# Mutations in a minibinder against Vibrio maltodextrin glucosidase

The target is Vibrio maltodextrin glucosidase, possibly a single domain of it: MPFLFHPQSEDGLSFDGTHLTVTLHIEPIQDISKVVLRHEPDNEQFFVEMSQLEDKGRLQTWQARFPINQDRDVTHYVFKVQTTTAQYWLDARGVTNRIPPKEYHFKFNAEHRPADWVQSQVFYQSS

The starting binder has 65 residues: EEISEEEFDYFLQILKKIPEFRLIVTMFKELRSEIESGKSTHPRDIKILRILRKELRKAIRALLQ

Here is the predicted structure of the unmutated complex.
């Protein structure tokens, strides 16, 4: 399995009030044909093609920016890396060859930002 | 954040035995080694190493809870 990494902190997730920007770090894989984000506004699944940043480090950095449906409480998303011979998915559990079940998708909640008091309350109670 | 670098490395060995953390620990060690040896001086790699260290420290704190 290749290394795929999505920081869910401000280091990999940025929201400007209408659009979510997500960042994915990938170890170099030969023959990548497509890197996409899959998300579900209004119970429809959408793919957004990600763009590789021009850095030439040990890891590749890919980004996508997409509008979220603010009528929903939670935006679900996952990543797919397509090569000429295989596809790899990334969900909250890690890298997999299988289509991720929705319960393991990454989640973004515009109403409950990480600095939100609700998030702080959950951390105190679970420790 | 308050654990020593020696303690951090000890806990990385424990995390490496957990399947969901094996790849991230392996990549962290490889990237750290390349930066420390001077094989990588790329600013993006240095930033990613910092991000990986933050995520691994969170995982260690959760393990100690």
């Amino acid at each position: 399995m290749p290394f795929l990494f999505h920081p869910q902190s401000e280091d990999g997730l940025s929201f400007d009030g209408t659009h979510l920007t997500v960042t994915l770090h990938i170890e170099p894989i030969q023959d990548i044909s497509k890197v996409v984000l899959r998300h579900e506004p209004d119970n429809e699944q959408f793919f957004v093609e990600m763009s590789q940043l021009e850095d030439k480090g040990r890891l590749q950095t890919w980004q996508a920016r997409f509008p979220i449906n603010q009528d929903r409480d939670v935006t679900h998303y996952v990543f797919k890396v397509q090569t000429t011979t295989a596809q790899y998915w990334l969900d909250a559990r890690g890298v997999t060859n299988r289509i991720p079940p929705k319960e393991y998708h990454f989640k973004f909640n515009a109403e409950h930002r990480p600095a939100d008091w609700v998030q702080s309350q959950v951390f105190y109670q679970s420790s | 954040e308050e654990i020593s670098e020696e303690e951090f490395d000890y806990f990385l060995q424990i995390l490496k035995k957990i399947p969901e953390f094996r790849l991230i620990v392996t990549m962290f060690k490889e990237l750290r080694s390349e930066i420390e040896s001077g094989k990588s001086t790329h600013p993006r790699d240095i930033k990613i190493l910092r991000i990986l260290r933050k995520e691994l420290r969170k995982a260690i704190r959760a393990l100690l809870q």

The site consists mostly of target loops. Binder Ile24, Met27, Ile48, Ile51 and Leu52, on helices 2 and 3, cover a hydrophobic patch around target Phe3, Phe5 and Leu59. Binder Glu30 and Glu34 form salt bridges with target Arg58, and binder Lys54 with target Asp11. All structures and outcomes here are model predictions, not experimental results.

## Leu23Gly and Asp45Ser

Checked in silico, this variant looks like a downgrade from the start. On binder helix 3, Asp45 packs against target Gly57 and hydrogen-bonds to the target Arg58 backbone, whereas serine only grazes them. That loss may be responsible, although glycine could also destabilize helix 2.

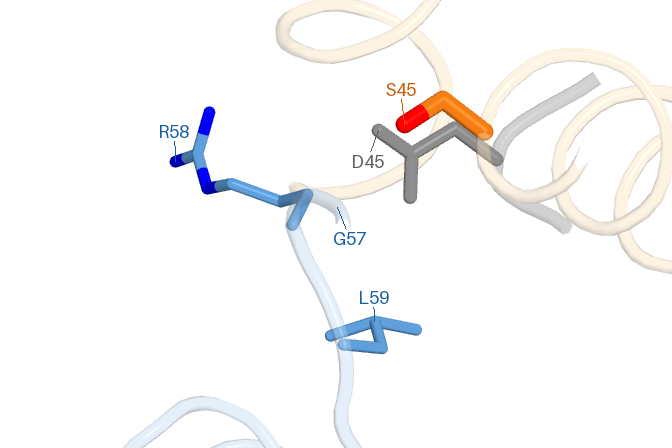
Asp45Ser, with the old side chain gray, the new one orange, and target Gly57, Arg58 and Leu59 blue. Dashes in these pictures mark polar contacts in a single prediction; the text goes by what most predictions agree on, which may be fewer bonds.

## Met27Leu and Leu52Tyr

Predicted affinity declines sharply. Binder Met27 lies against target Phe3, Glu27, Arg58 and Leu59, and binder Leu52 against target Phe5. Branched leucine or bulky tyrosine may fit poorly, but the variant cannot be placed reliably.

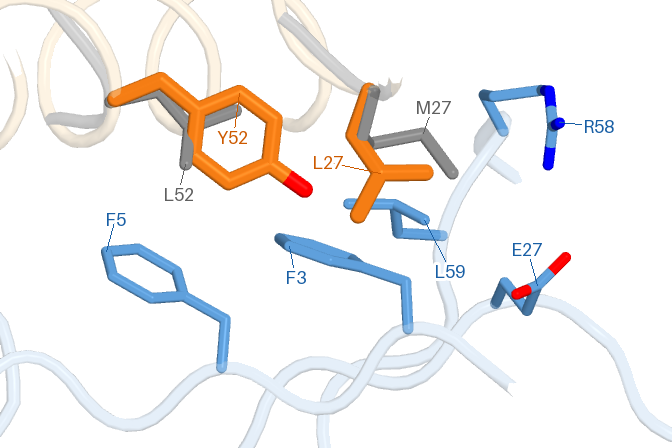
Met27Leu and Leu52Tyr overlaid on the earlier pose, with target Phe3, Phe5 and Arg58.

## Met27Leu and Glu55Gln

With these mutations, the binder is expected to bind far less avidly. Binder Glu55 originally rests on target Phe5; the new contacts are uncertain. The recurrence of Met27Leu casts suspicion on it without clearing either companion mutation.

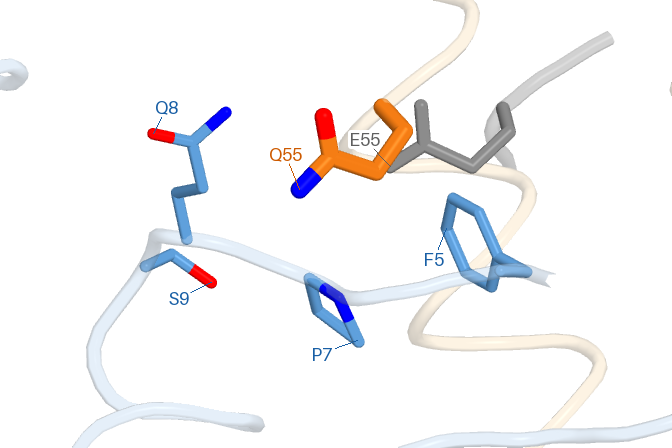
Glu55Gln beside target Phe5, Pro7, Gln8 and Ser9.

## Glu20Ser and Asp45Met

The computed outcome against the start is a large loss. Binder Met45 packs against target Gly57 and Leu59 but lacks aspartate's hydrogen bond to the target Arg58 backbone, again suggesting that this bond matters. Binder position 20 also loses a marginal contact with target Arg93.

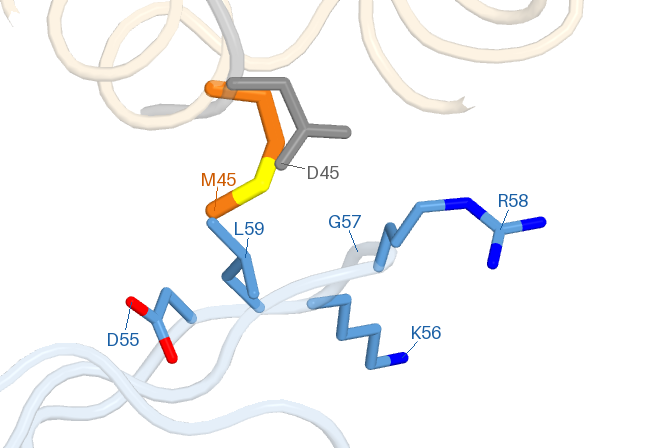
Asp45Met beside the target loop from Asp55 to Leu59.

## Glu1Asp and His42Asn

In silico, this pair looks like an upgrade. In a binder loop, His42 leans on target Asp55 and Gly57, whereas Asn42 hydrogen-bonds to the target Lys56 backbone. Binder Leu52 also gains contact with target Phe3. Binder position 1 has no stable contact, so asparagine is the likelier contributor. Both mutations are carried forward.

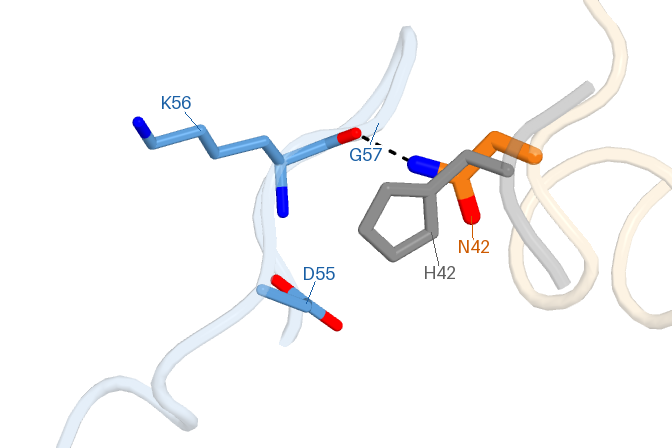
His42Asn beside target Asp55, Lys56 and Gly57.

## Lys54His and Glu55Ser

Modelled affinity falls far below that of the best design so far. Histidine could weaken the salt bridge to target Asp11, and serine offers target Phe5 less surface, but no dependable structure supports either explanation.

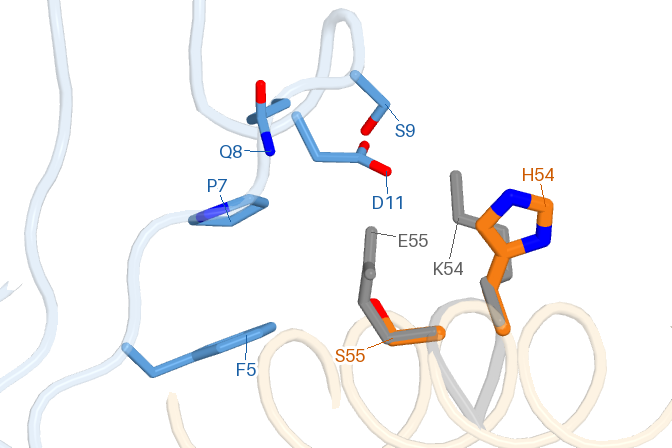
Lys54His and Glu55Ser overlaid on the earlier pose, with target Phe5 and Asp11.

## Glu30Met and Asn42Asp

This variant is predicted to bind less avidly. Binder Met30 forfeits the salt bridge to target Arg58, and binder Asp42 loses the hydrogen bond to the target Lys56 backbone, plausibly because aspartate lacks asparagine's donor group.

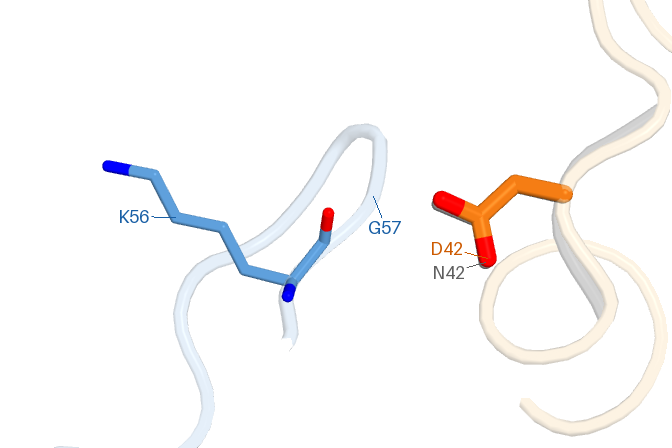
Asn42Asp beside target Lys56 and Gly57.

## Ile24Met and Lys54Ser

Against the best design so far, the predicted outcome is a wash, and neither mutation is kept. Binder Met24 covers target Phe3 and Phe5 as isoleucine does, and binder Leu23 settles against that Phe3. Serine gives up the salt bridge to target Asp11, which seems either dispensable or compensated.

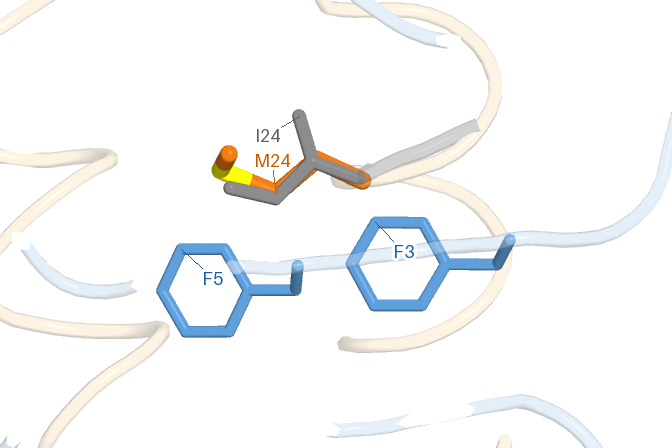
Ile24Met with target Phe3 and Phe5, the old binder overlaid on the new pose.

## Glu30Tyr and Ile48His

By computation, this looks like a downgrade. Binder His48 hydrogen-bonds to target His25 and Thr61, and salt bridges appear elsewhere. However, binder Tyr30 merely packs against target Arg58, and binder Met27 loses its packing there. The new polar contacts apparently do not repay the lost charge pair or hydrophobic packing.

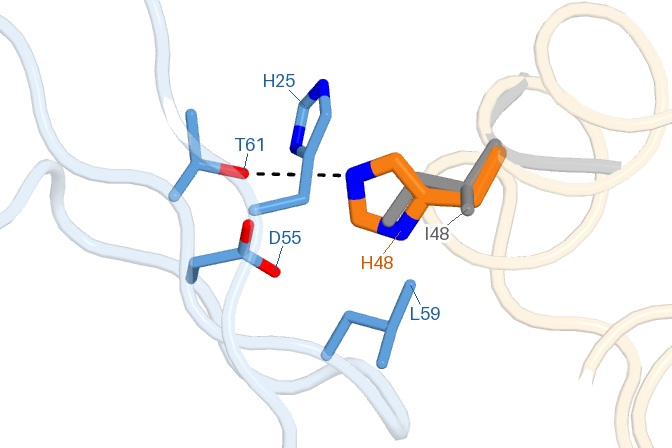
Ile48His with target His25, Leu59 and Thr61, the old binder overlaid on the new pose.

## Asn42Ser and Leu52Ile

Predicted affinity holds steady, and the pair is not retained. Binder Ser42 hydrogen-bonds to target Asp55 instead of Lys56, while binder Ile52 maintains packing against target Phe3 and Phe5. Each replacement seems to preserve its position's role.

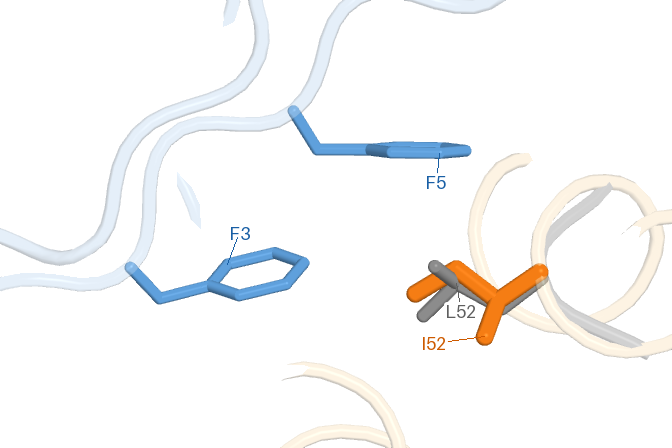
Leu52Ile with target Phe3 and Phe5, the old binder overlaid on the new pose.

## Leu23Ile and Lys58His

The binder is expected to hold the target less avidly. Binder Ile23 adds target Phe3 to an existing contact with target Met1, and binder position 58 has no stable contact before or after. The contacts do not explain the decline.

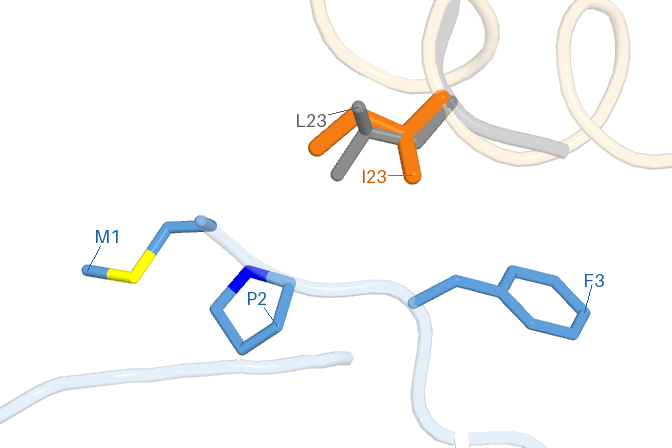
Leu23Ile beside target Met1, Pro2 and Phe3.

## Leu52Glu and Glu55Asp

The modelled outcome is a large loss, with no reliable placement. Glutamate introduces charge where binder Leu52 meets target Phe3 and Phe5, and aspartate shortens another side chain resting on that Phe5. Either could disrupt packing over the aromatic rings.

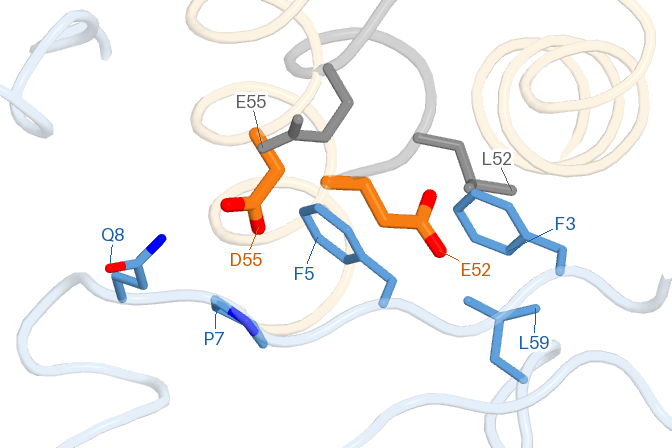
Leu52Glu and Glu55Asp with target Phe3, Phe5 and Pro7.

## Met27Gln and Glu34Ser

Checked in silico, this looks like a severe downgrade. Glutamine brings a polar amide to methionine's place beside target Phe3 and Leu59, while serine cannot form a salt bridge with target Arg58. Both are plausible causes, though the bound arrangement is uncertain.

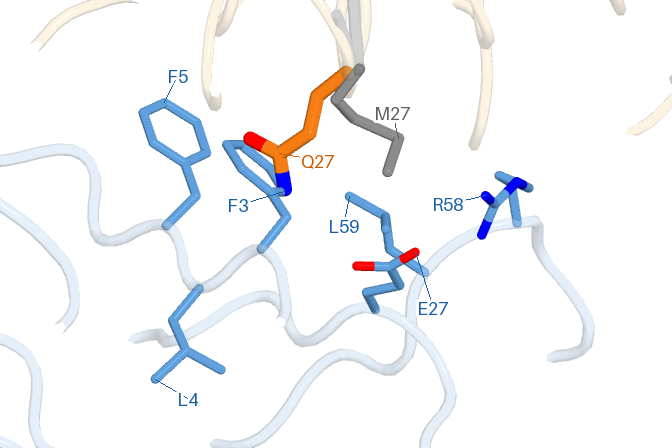
Met27Gln overlaid on the earlier pose, with target Phe3, Glu27, Arg58 and Leu59.

## Glu20Arg and Ile48Met

Predicted affinity improves. On binder helix 2, Glu20 only brushes target Arg93, whereas Arg20 hydrogen-bonds to the target Ala92 backbone. On helix 3, Met48 keeps isoleucine's contacts with target His25 and Leu59 and also reaches Phe5, probably through its longer, flexible chain. Their contributions cannot be separated, and both are carried forward.

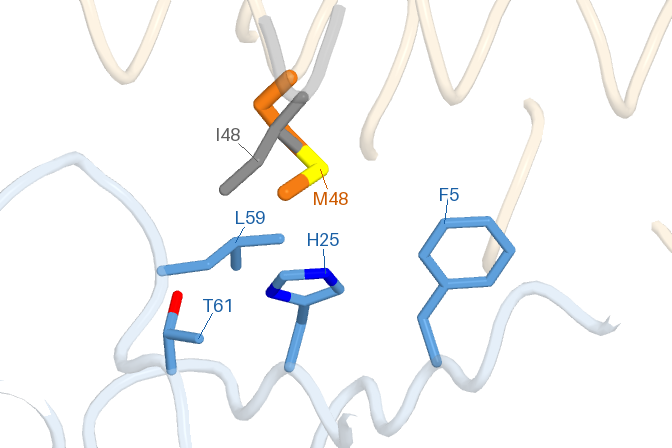
Ile48Met among target Phe5, His25, Leu59 and Thr61.

## Glu2Asp and Ile3Phe

This variant is expected to bind much like the best design so far and is not adopted. Neither binder loop position engages the target steadily, before or after, which probably explains the indifference.

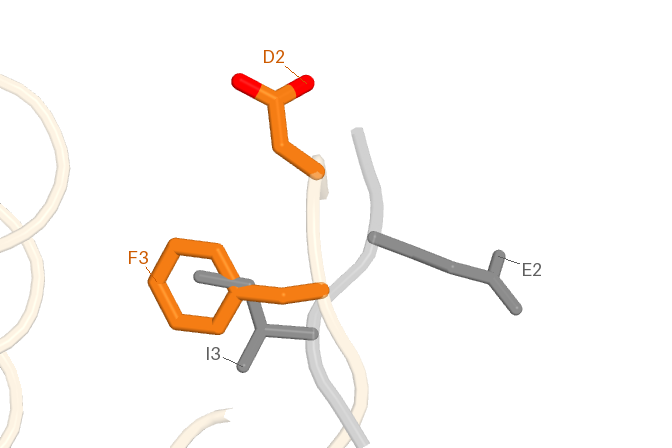
Glu2Asp and Ile3Phe, with no target residue close enough to draw.

## Glu2Asp and Leu23Lys

The computed outcome is a wash, so neither mutation is kept. Binder Lys23 replaces leucine's glancing contacts with packing against target Met1 and a hydrogen bond to its backbone, while binder position 2 stays uninvolved. An added bond evidently need not bring a net benefit.

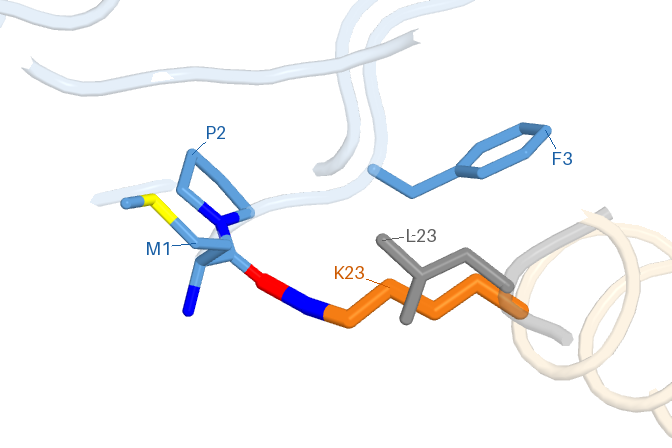
Leu23Lys beside target Met1, Pro2 and Phe3.

## Arg20Ile and Leu23Ala

In silico, this looks like an even trade, and it is set aside. Binder Ile20 exchanges the bond to target Ala92 for packing against target Arg93, and binder Ala23 rests on target Phe3. These may offset two lost contacts: binder Glu34 with target Arg58, and binder Leu52 with target Phe3.

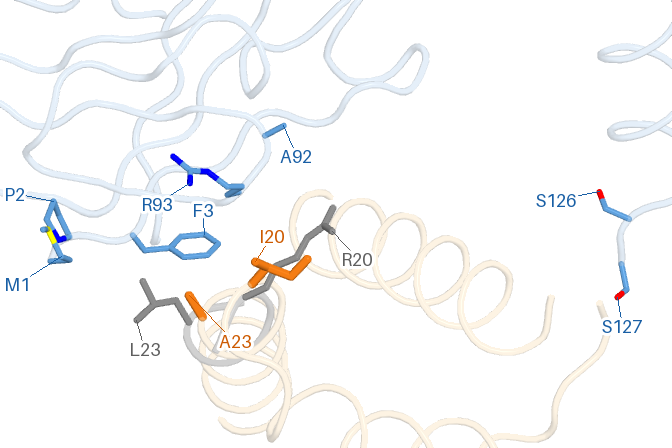
Arg20Ile and Leu23Ala with target Phe3, Ala92 and Arg93.

## Met48Asn and Lys54Asn

Modelled affinity declines, and the binder shifts. Its Asn48 loses target Phe5 and only skims target His25 and Leu59, while the salt bridge to target Asp11 disappears. Since the Lys54Ser variant tolerates losing that bridge, the short, polar residue at 48 is the likelier cause.

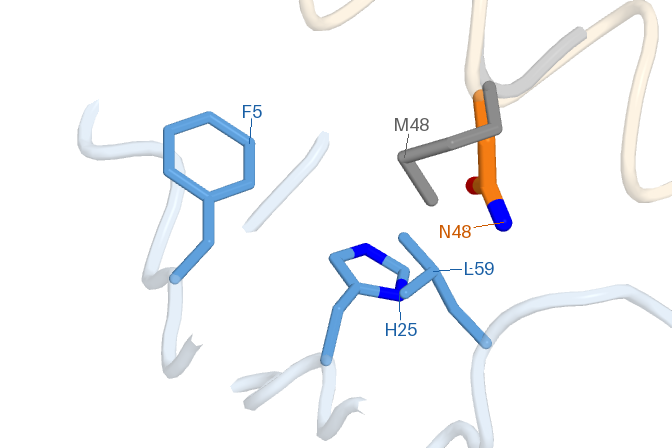
Met48Asn beside target Phe5, His25 and Leu59.

## Ile51Tyr and Lys54Tyr

The binder is predicted to bind far less avidly. Its Ile51 fits against target Phe5, Pro7 and Asp11, one helical turn from binder Lys54. Two large rings may crowd this surface, although no trustworthy structure emerges to show it.

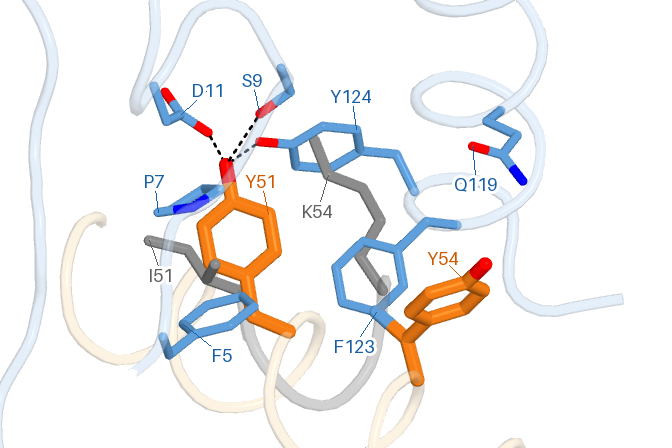
Ile51Tyr and Lys54Tyr with target Phe5, Pro7, Asp11 and Tyr124.

## The final design and the target's preferences

The best design overall carries Glu1Asp, Glu20Arg, His42Asn and Ile48Met. It is predicted to bind better than the start, with a confidently modelled interface.

Its sequence is: DEISEEEFDYFLQILKKIPRFRLIVTMFKELRSEIESGKSTNPRDIKMLRILRKELRKAIRALLQ

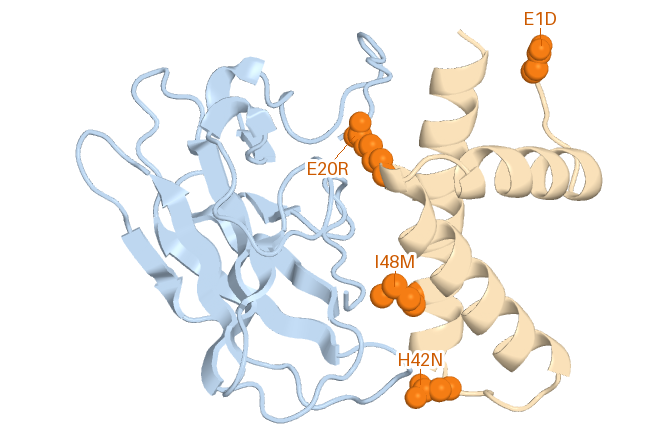
The final complex, with the target pale blue, the binder pale orange and the mutated side chains as orange spheres.

The predictions favor nonpolar side chains at binder positions 24, 27, 48, 51 and 52, covering target Phe3, Phe5 and Leu59. Methionine suits 27 and 48, and isoleucine 51, while 24 accepts isoleucine or methionine and 52 leucine or isoleucine. Around this core, they favor binder Glu30 and Asp45 against target Arg58, a small hydrogen-bond donor at 42, and binder Glu55 against target Phe5. Binder positions 20, 23 and 54 allow some variation.

The predictions disfavor variants that put polar or charged residues in the core, tyrosine at 51 or 52, or any tested replacement for binder Met27, Glu30, Asp45 or Glu55. Because every variant pairs two mutations, these preferences for individual positions remain inferences.